Student: How does a binder grip a site where greasy helix side chains and a strand's backbone lie among charged residues? The target is a polymerase nucleotidyl transferase domain-containing protein from an Aerophobetes bacterium, and the binder is a nanobody.

Target: MKKKNAISKYLTPNELKALDTLVAKINKMWRGAKFKLFGSKVTGRFDEESDIDVLVLLPCKVTREIENRIVDMVFYINLQFGANISALIFSDEEWNNSPVSVLPIHYFIEKEGISL

Starting nanobody: EVQLVESGGGLVQPGGSLRLSCTASGMIIGIQGMGWYRQAPGNQRELAATITSDGEPIYADSVKGRFTISRDKNTVYLQMNSLKPEDTAVYYCHLVLELWRGALANYWGQGTQVTVSS

Structure prediction before any mutation:
Amino acid sequence: MKKKNAISKYLTPNELKALDTLVAKINKMWRGAKFKLFGSKVTGRFDEESDIDVLVLLPCKVTREIENRIVDMVFYINLQFGANISALIFSDEEWNNSPVSVLPIHYFIEKEGISL
Amino acid sequence: EVQLVESGGGLVQPGGSLRLSCTASGMIIGIQGMGWYRQAPGNQRELAATITSDGEPIYADSVKGRFTISRDKNTVYLQMNSLKPEDTAVYYCHLVLELWRGALANYWGQGTQVTVSS
């Protein structure tokens, strides 16, 4: 409840529709996927051309084929809605148990990211 | 630092033709899409045409059959035929690069004016 209100503060209705569409498509194909909004939209330091940064955590191993399929989804959703979504893609296991877990980006997303 | 240089805009009569070009320079790796958006005064920026990494052209319904997009390496061209007053807008080059782990970066040109007037 409170987290949805926070993201609606920073996203236009059209951006919200684009993000909801992406989340629905990914959840349909990979049940149990998790999503966190991060970056300038969350920090409040954005302009009209700022990206919507979303971390996508899949419940399975992320192959190049899976990565390409999600990138294509994001690309076409951006065209459809005139949005600028950027999806950073990891498996839940990789995100928590690999070298990425000690990088600054991991720390900032876990600290400031908004679960969707 | 990625830079986009647009050219080819101008004033043309209805039914005329123009050819836009845009060249991307800098660290260009992983082009996911490259193309053109347009914005008329008082309107939102909207897709005109884009071409994907595998060469698939995508057109807005309003320009299908009249506009042709093509790409040669880091340069994209938009051939605009049978131009209408409704095509009057600033045309912006748009580049999408794929980065690490699926992240996308979007770049925009400064825009070139196309005016279709009798």
């Amino acid at each position: 409840m409170k987290k949805k209100n926070a993201i609606s503060k920073y996203l236009t209705p059209n951006e919200l529709k684009a993000l909801d569409t992406l989340v629905a498509k990914i959840n349909k194909m990979w049940r149990g996927a998790k999503f966190k909004l991060f970056g300038s939209k969350v920090t409040g330091r954005f302009d009209e051309e700022s990206d919507i940064d979303v971390l996508v955590l899949l419940p399975c191993k992320v192959t190049r084929e899976i990565e390409n399929r999600i990138v294509d989804m994001v690309f076409y959703i951006n065209l459809q809605f005139g949005a600028n979504i950027s999806a950073l893609i990891f498996s839940d296991e990789e995100w928590n148990n690999s070298p990425v877990s000690v990088l600054p980006i991991h720390y900032f997303i876990e600290k400031e990211g908004i679960s969707l | 630092e990625v830079q986009l240089v647009e050219s080819g805009g101008g004033l043309v009569q209805p039914g005329g033709s123009l050819r836009l070009s845009c060249t991307a320079s800098g660290m260009i790796i992983g082009i996911q899409g490259m193309g053109w958006y347009r914005q008329a005064p008082g309107n939102q920026r909207e897709l005109a045409a884009t071409i994907t990494s595998d060469g698939e052209p995508i057109y807005a319904d309003s320009v299908k059959g009249r506009f042709t997009i093509s790409r040669d390496k880091n340069t994209v061209y938009l051939q605009m035929n049978s131009l209408k007053p409704e095509d009057t807008a600033v045309y912006y080059c748009h580049l999408v690069l794929e980065l690490w782990r699926g992240a996308l970066a979007n770049y925009w040109g400064q825009g070139t004016q196309v005016t279709v007037s009798s």

Tutor: It must cover nonpolar surface while finding partners for the polar groups it buries. All structures and binding changes here are computed, not measured. Numbering runs sequentially along each chain, not by an antibody scheme. Each trial makes swaps in the baseline, the best nanobody so far.

Student: Is Gln32Ile a neutral change for binding?

Tutor: No, it's predicted to be beneficial, and it becomes the baseline. This CDR1 position still rests on the target's Val71 and Phe75, but gives up a hydrogen bond to its Asp72. A nonpolar side chain apparently suits that greasy helix face enough to repay the loss.

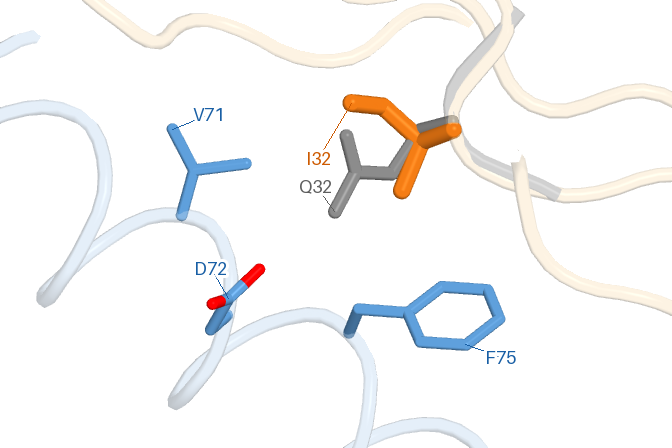
Gln32Ile beside target Val71, Asp72 and Phe75, with the old side chain gray, the new one orange and target residues blue. Each close-up shows one of several predicted models, with close polar atoms joined by dashes; the text goes by what most predictions agree on, which may be fewer bonds.

Student: Is the Gly102Arg variant going to bind worse?

Tutor: Yes, far worse by prediction. This CDR3 glycine just grazes the target's Glu67, Val71, Ala87 and Ile89, between helix and strand. With arginine, no reliable binding mode emerges, perhaps for lack of room.

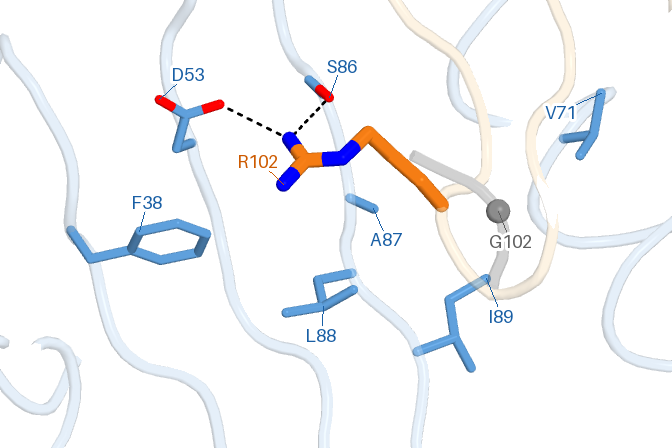
Gly102Arg with target Val71, Ala87 and Ile89.

Student: Does Arg101Glu + Gly102Ile weaken the interaction?

Tutor: Yes, severely in the model, which cannot place the nanobody with confidence. In CDR3, Arg101 forms salt bridges with the target's Glu67 and Glu94, which glutamate would likely repel. But the glycine is gone too, so the blame can't be divided.

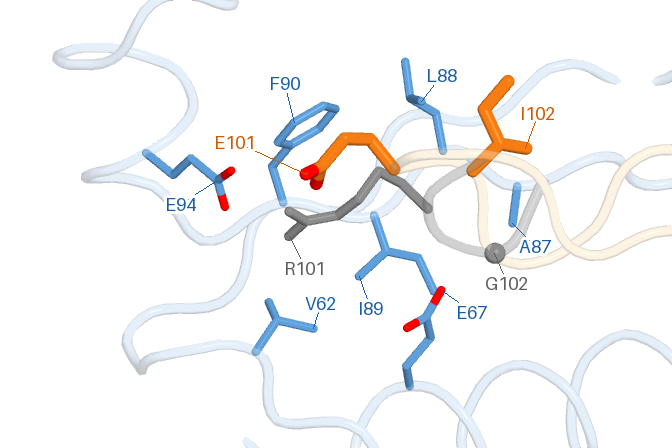
Arg101Glu + Gly102Ile with target Glu67, Ile89 and Glu94.

Student: Explain what Val96Phe + Trp100Phe does.

Tutor: It impairs predicted binding. In CDR3, Phe96 keeps valine's contact with target Phe75 and adds Val74, but Phe100 only brushes target Leu88, whereas tryptophan lay against Phe90. The binder's Arg101 also loses its backbone pairing with target Ile89. Either swap could be responsible.

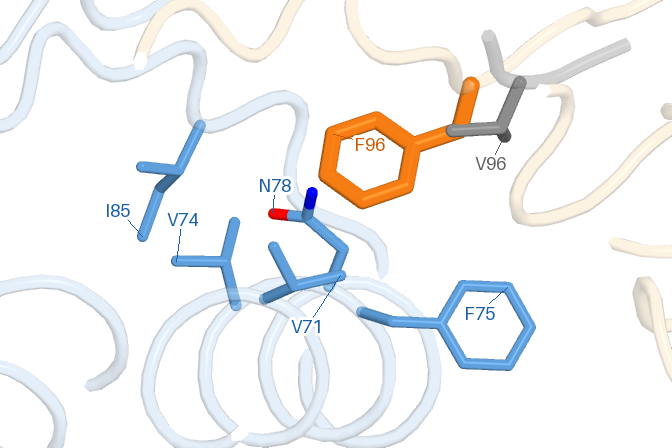
Val96Phe with target Val74 and Phe75.

Student: Is Ile58Leu + Glu98Arg neutral?

Tutor: Yes, computed binding is about the same, so the baseline stays. In CDR3, Arg98 trades a salt bridge with target Arg64 for one with Glu67, previously a like-charged neighbour, and gains contacts with target Asn68 and Val71. In CDR2, Leu58 keeps target Tyr76 but loses Leu79. Gains and losses may cancel.

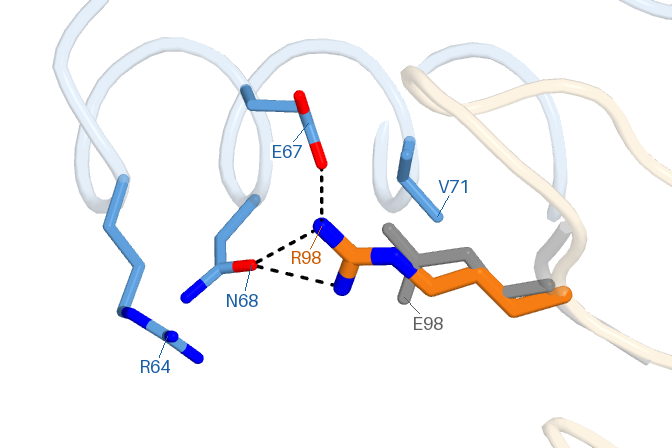
Glu98Arg with target Arg64, Glu67, Asn68 and Val71.

Student: Will Gly102Asp bind worse?

Tutor: Yes, much worse in the prediction, with no trustworthy complex. Aspartate is shorter than arginine and oppositely charged, so the trouble probably goes beyond one particular charge.

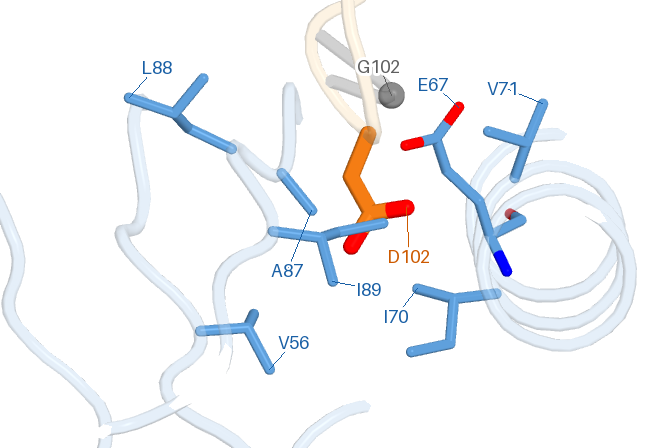
Gly102Asp laid onto the earlier design's pose, with target Glu67, Val71 and Ala87.

Student: Does Asn106Trp weaken the interaction?

Tutor: No, the modelled interaction is essentially unaffected, and the baseline stands. This CDR3 asparagine hydrogen-bonds to target Asp51 and touches Asn84, while tryptophan leans on both. Added packing seems merely to replace the bond on these polar loops.

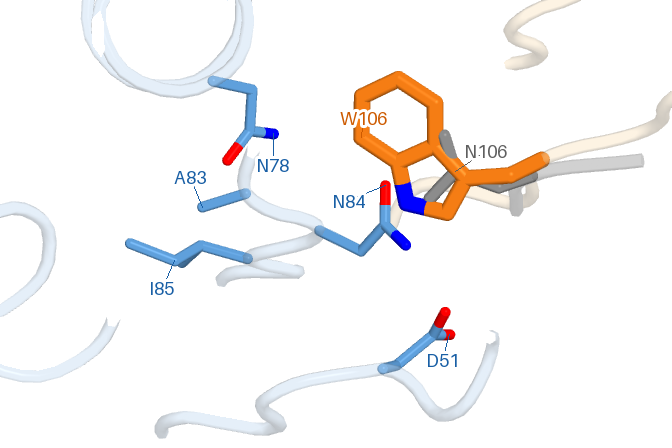
Asn106Trp with target Asp51 and Asn84.

Student: What does Leu104Arg do?

Tutor: It greatly impairs predicted binding. In CDR3, Leu104 sits against target Val74 while its backbone hydrogen-bonds to target Ser86. Arginine yields no dependable placement, plausibly because it pushes a charge against nonpolar surface.

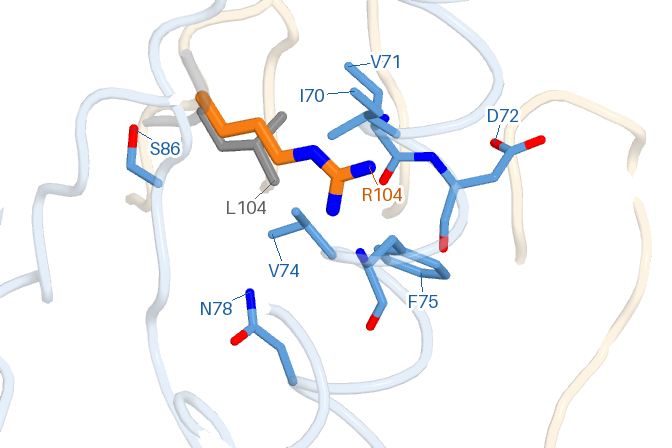
Leu104Arg laid onto the earlier design's pose, with target Val74, Phe75 and Ser86.

Student: Is Gly102Asn neutral?

Tutor: No, it's predicted to be highly detrimental. Even an uncharged replacement leaves the complex unresolved. Glycine may be needed for its tiny size, or for backbone angles that other residues adopt poorly.

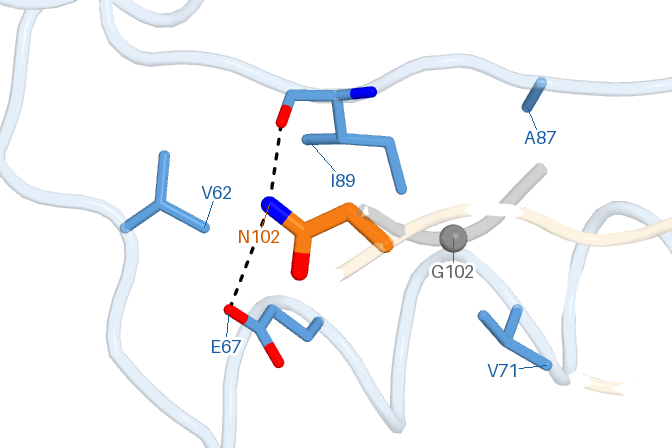
Gly102Asn with target Glu67, Val71, Ala87 and Ile89.

Student: Is Asp54Ser + Ala103Leu going to bind worse?

Tutor: No, better by prediction, and both swaps enter the baseline. In CDR3, Leu103 keeps alanine's backbone pairing with target Ala87 and adds packing on Leu88. The backbones of binder Arg101 and Gly102 now hydrogen-bond to target Glu67, replacing Arg101's salt bridge there. Position 54, in CDR2, makes no lasting contact either way, so leucine is the likelier contributor, though this trial doesn't isolate it.

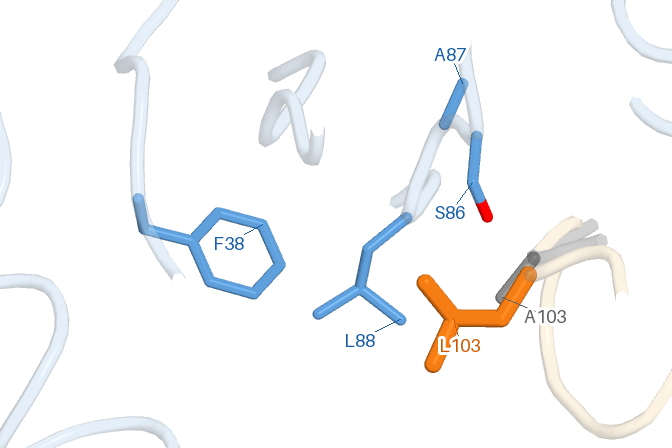
Ala103Leu with target Ala87 and Leu88.

Student: Does Arg101Asn weaken the interaction?

Tutor: Yes, sharply in the model. Asparagine keeps the hydrogen bonds to target Ile89 and the contact with Phe90, but loses the salt bridge to Glu94 and the backbone bond to Glu67. Arginine's reach and charge seem important in this acidic neighbourhood.

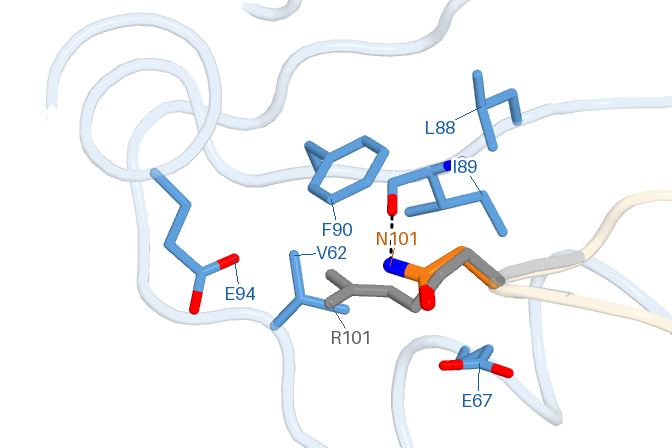
Arg101Asn with target Glu67, Ile89, Phe90 and Glu94.

Student: Explain what Thr50Pro + Leu103Phe does.

Tutor: It badly impairs computed binding. Phe103 extends its contacts from target Leu88 to Phe38, Asp53 and Ser86, and Pro50 in CDR2 still touches target Leu79. Yet binder Val96 leaves target Phe75, and the backbone bonds to target Glu67 give way to the earlier salt bridge. The ring might displace the loop, or proline might distort its own strand.

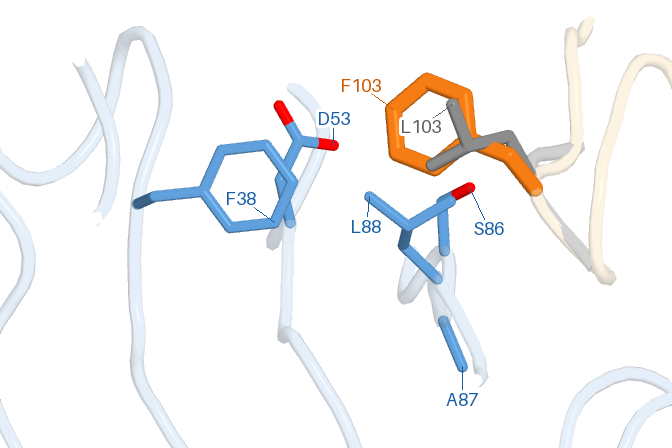
Leu103Phe with target Phe38, Asp53, Ser86 and Leu88.

Student: Is Ile32Val neutral?

Tutor: Yes, neutral as predicted, so isoleucine stays. Valine covers the same target residues, Val71 and Phe75, suggesting that nonpolar character matters more here than one extra carbon.

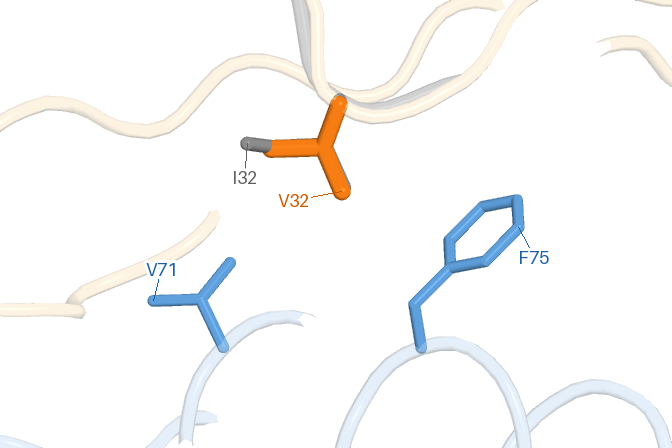
Ile32Val with target Val71 and Phe75.

Student: Will Ile32Gln + Leu103Ala bind worse?

Tutor: Yes, the model rates it worse. Gln32 regains its hydrogen bond to target Asp72, but Ala103 no longer packs on target Leu88, binder Trp100 leaves target Ile105, and the backbone bonds to Glu67 vanish. Ser54 remains, so it evidently can't make up for both reversions.

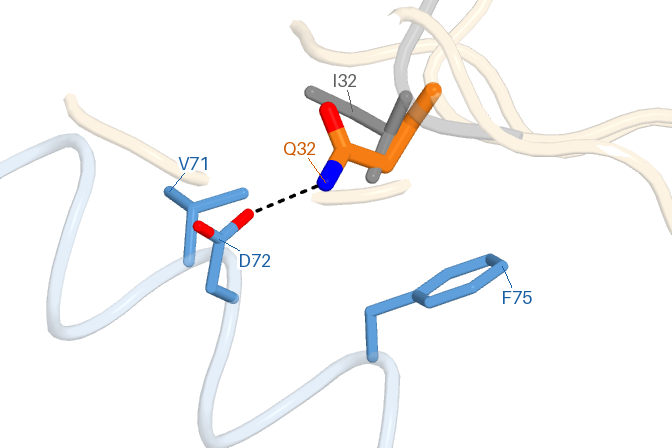
Ile32Gln with target Val71, Asp72 and Phe75.

Student: Does Val96Leu + Gly102Asp weaken the interaction?

Tutor: Yes, drastically in the prediction. With no credible arrangement, neither Val96's packing on target Phe75 nor Gly102's bond to target Glu67 has a reliable counterpart. Gly102Asp alone did as badly earlier, so we learn little about Leu96.

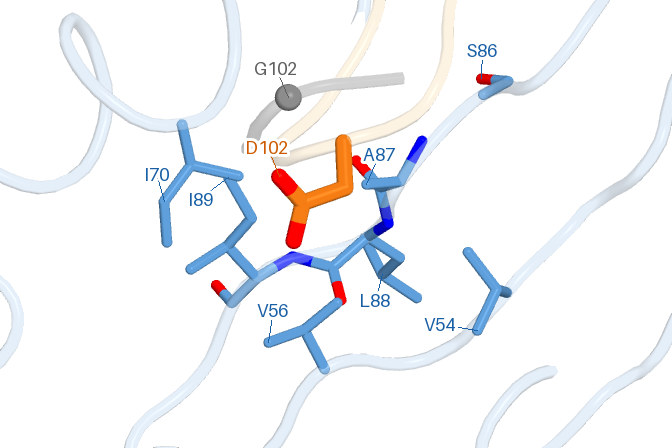
Gly102Asp laid onto the earlier design's pose, with target Ile70, Ala87 and Ile89.

Student: What does Val96Ala do?

Tutor: It strongly impairs modelled binding. Alanine no longer reaches target Phe75, and the backbone bonds from binder Arg101 and Gly102 to target Glu67 disappear, although the salt bridge returns. Valine may both cover the aromatic ring and help seat the loop.

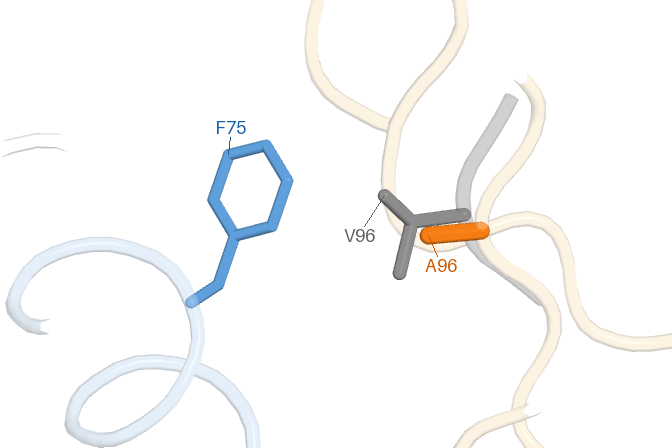
Val96Ala with target Phe75.

Student: Is Leu103Asn neutral?

Tutor: No, it's predicted to be detrimental. Asparagine keeps the backbone pairing with target Ala87 and adds a hydrogen bond to Ser86, but abandons Leu88. Binder Trp100 again leaves target Ile105, and the backbone bonds to Glu67 go. Despite salt bridges gained elsewhere, this single swap suggests that leucine's nonpolar packing is worth more.

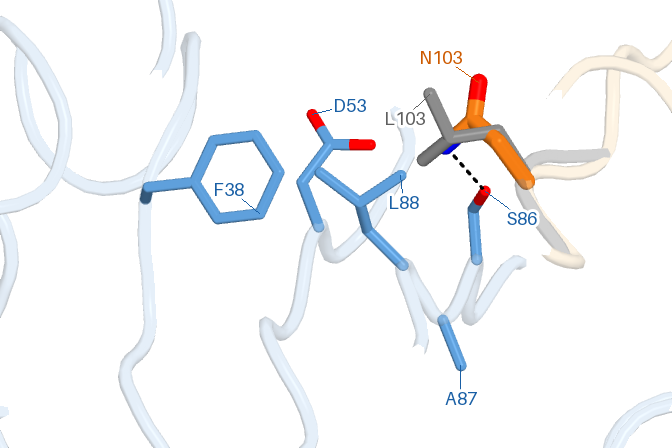
Leu103Asn with target Ser86, Ala87 and Leu88.

Student: Is Gly102Gln going to bind worse?

Tutor: Yes, far worse in the model. Glycine's backbone bonds to target Glu67, whereas glutamine gives no convincing complex, like every replacement tried here. That again points to tight space or backbone geometry.

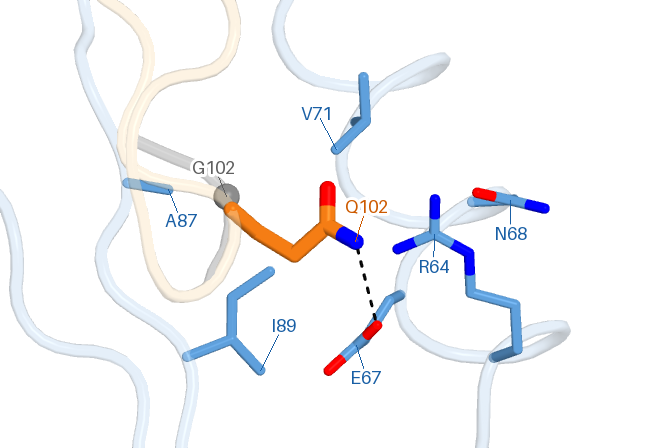
Gly102Gln with target Glu67, Val71, Ala87 and Ile89.

Student: Which design comes out best?

Tutor: The one carrying Gln32Ile + Asp54Ser + Ala103Leu. It is predicted to bind far better than the start, with a confidently modelled interface.

Final nanobody: EVQLVESGGGLVQPGGSLRLSCTASGMIIGIIGMGWYRQAPGNQRELAATITSSGEPIYADSVKGRFTISRDKNTVYLQMNSLKPEDTAVYYCHLVLELWRGLLANYWGQGTQVTVSS

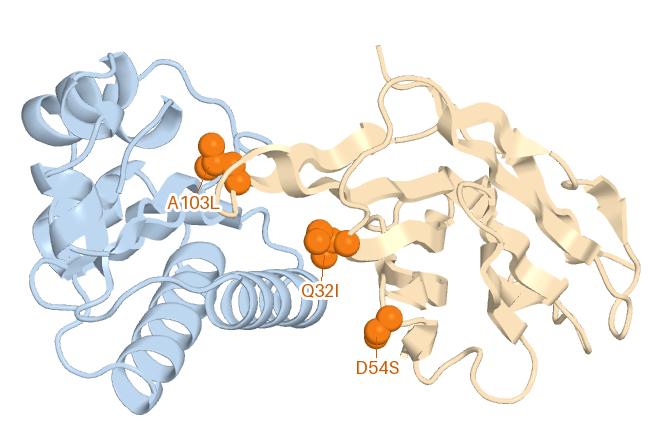
The whole final complex, with the target pale blue, the binder pale orange and side chains that differ from the start as orange spheres.

Student: So what does this target want from a binder?

Tutor: The predictions favor nonpolar cover for its helix at Val71 and Phe75, from isoleucine or valine at binder position 32 and valine at 96. Along its strand, they favor backbone pairing with Ala87 and Ile89, with binder Leu103 on target Leu88 and binder Arg101 reaching target Glu94. Keep glycine at binder position 102 and leucine at 104, and probably tryptophan at 100, though that was never changed alone. Binder position 106 looks tolerant, as may 58 and 98.

Avoid adding a side chain at 102, shrinking 96, removing the charge at 101 or adding one at 104. At 32 and 103, the predictions favor aliphatic packing over an extra hydrogen bond.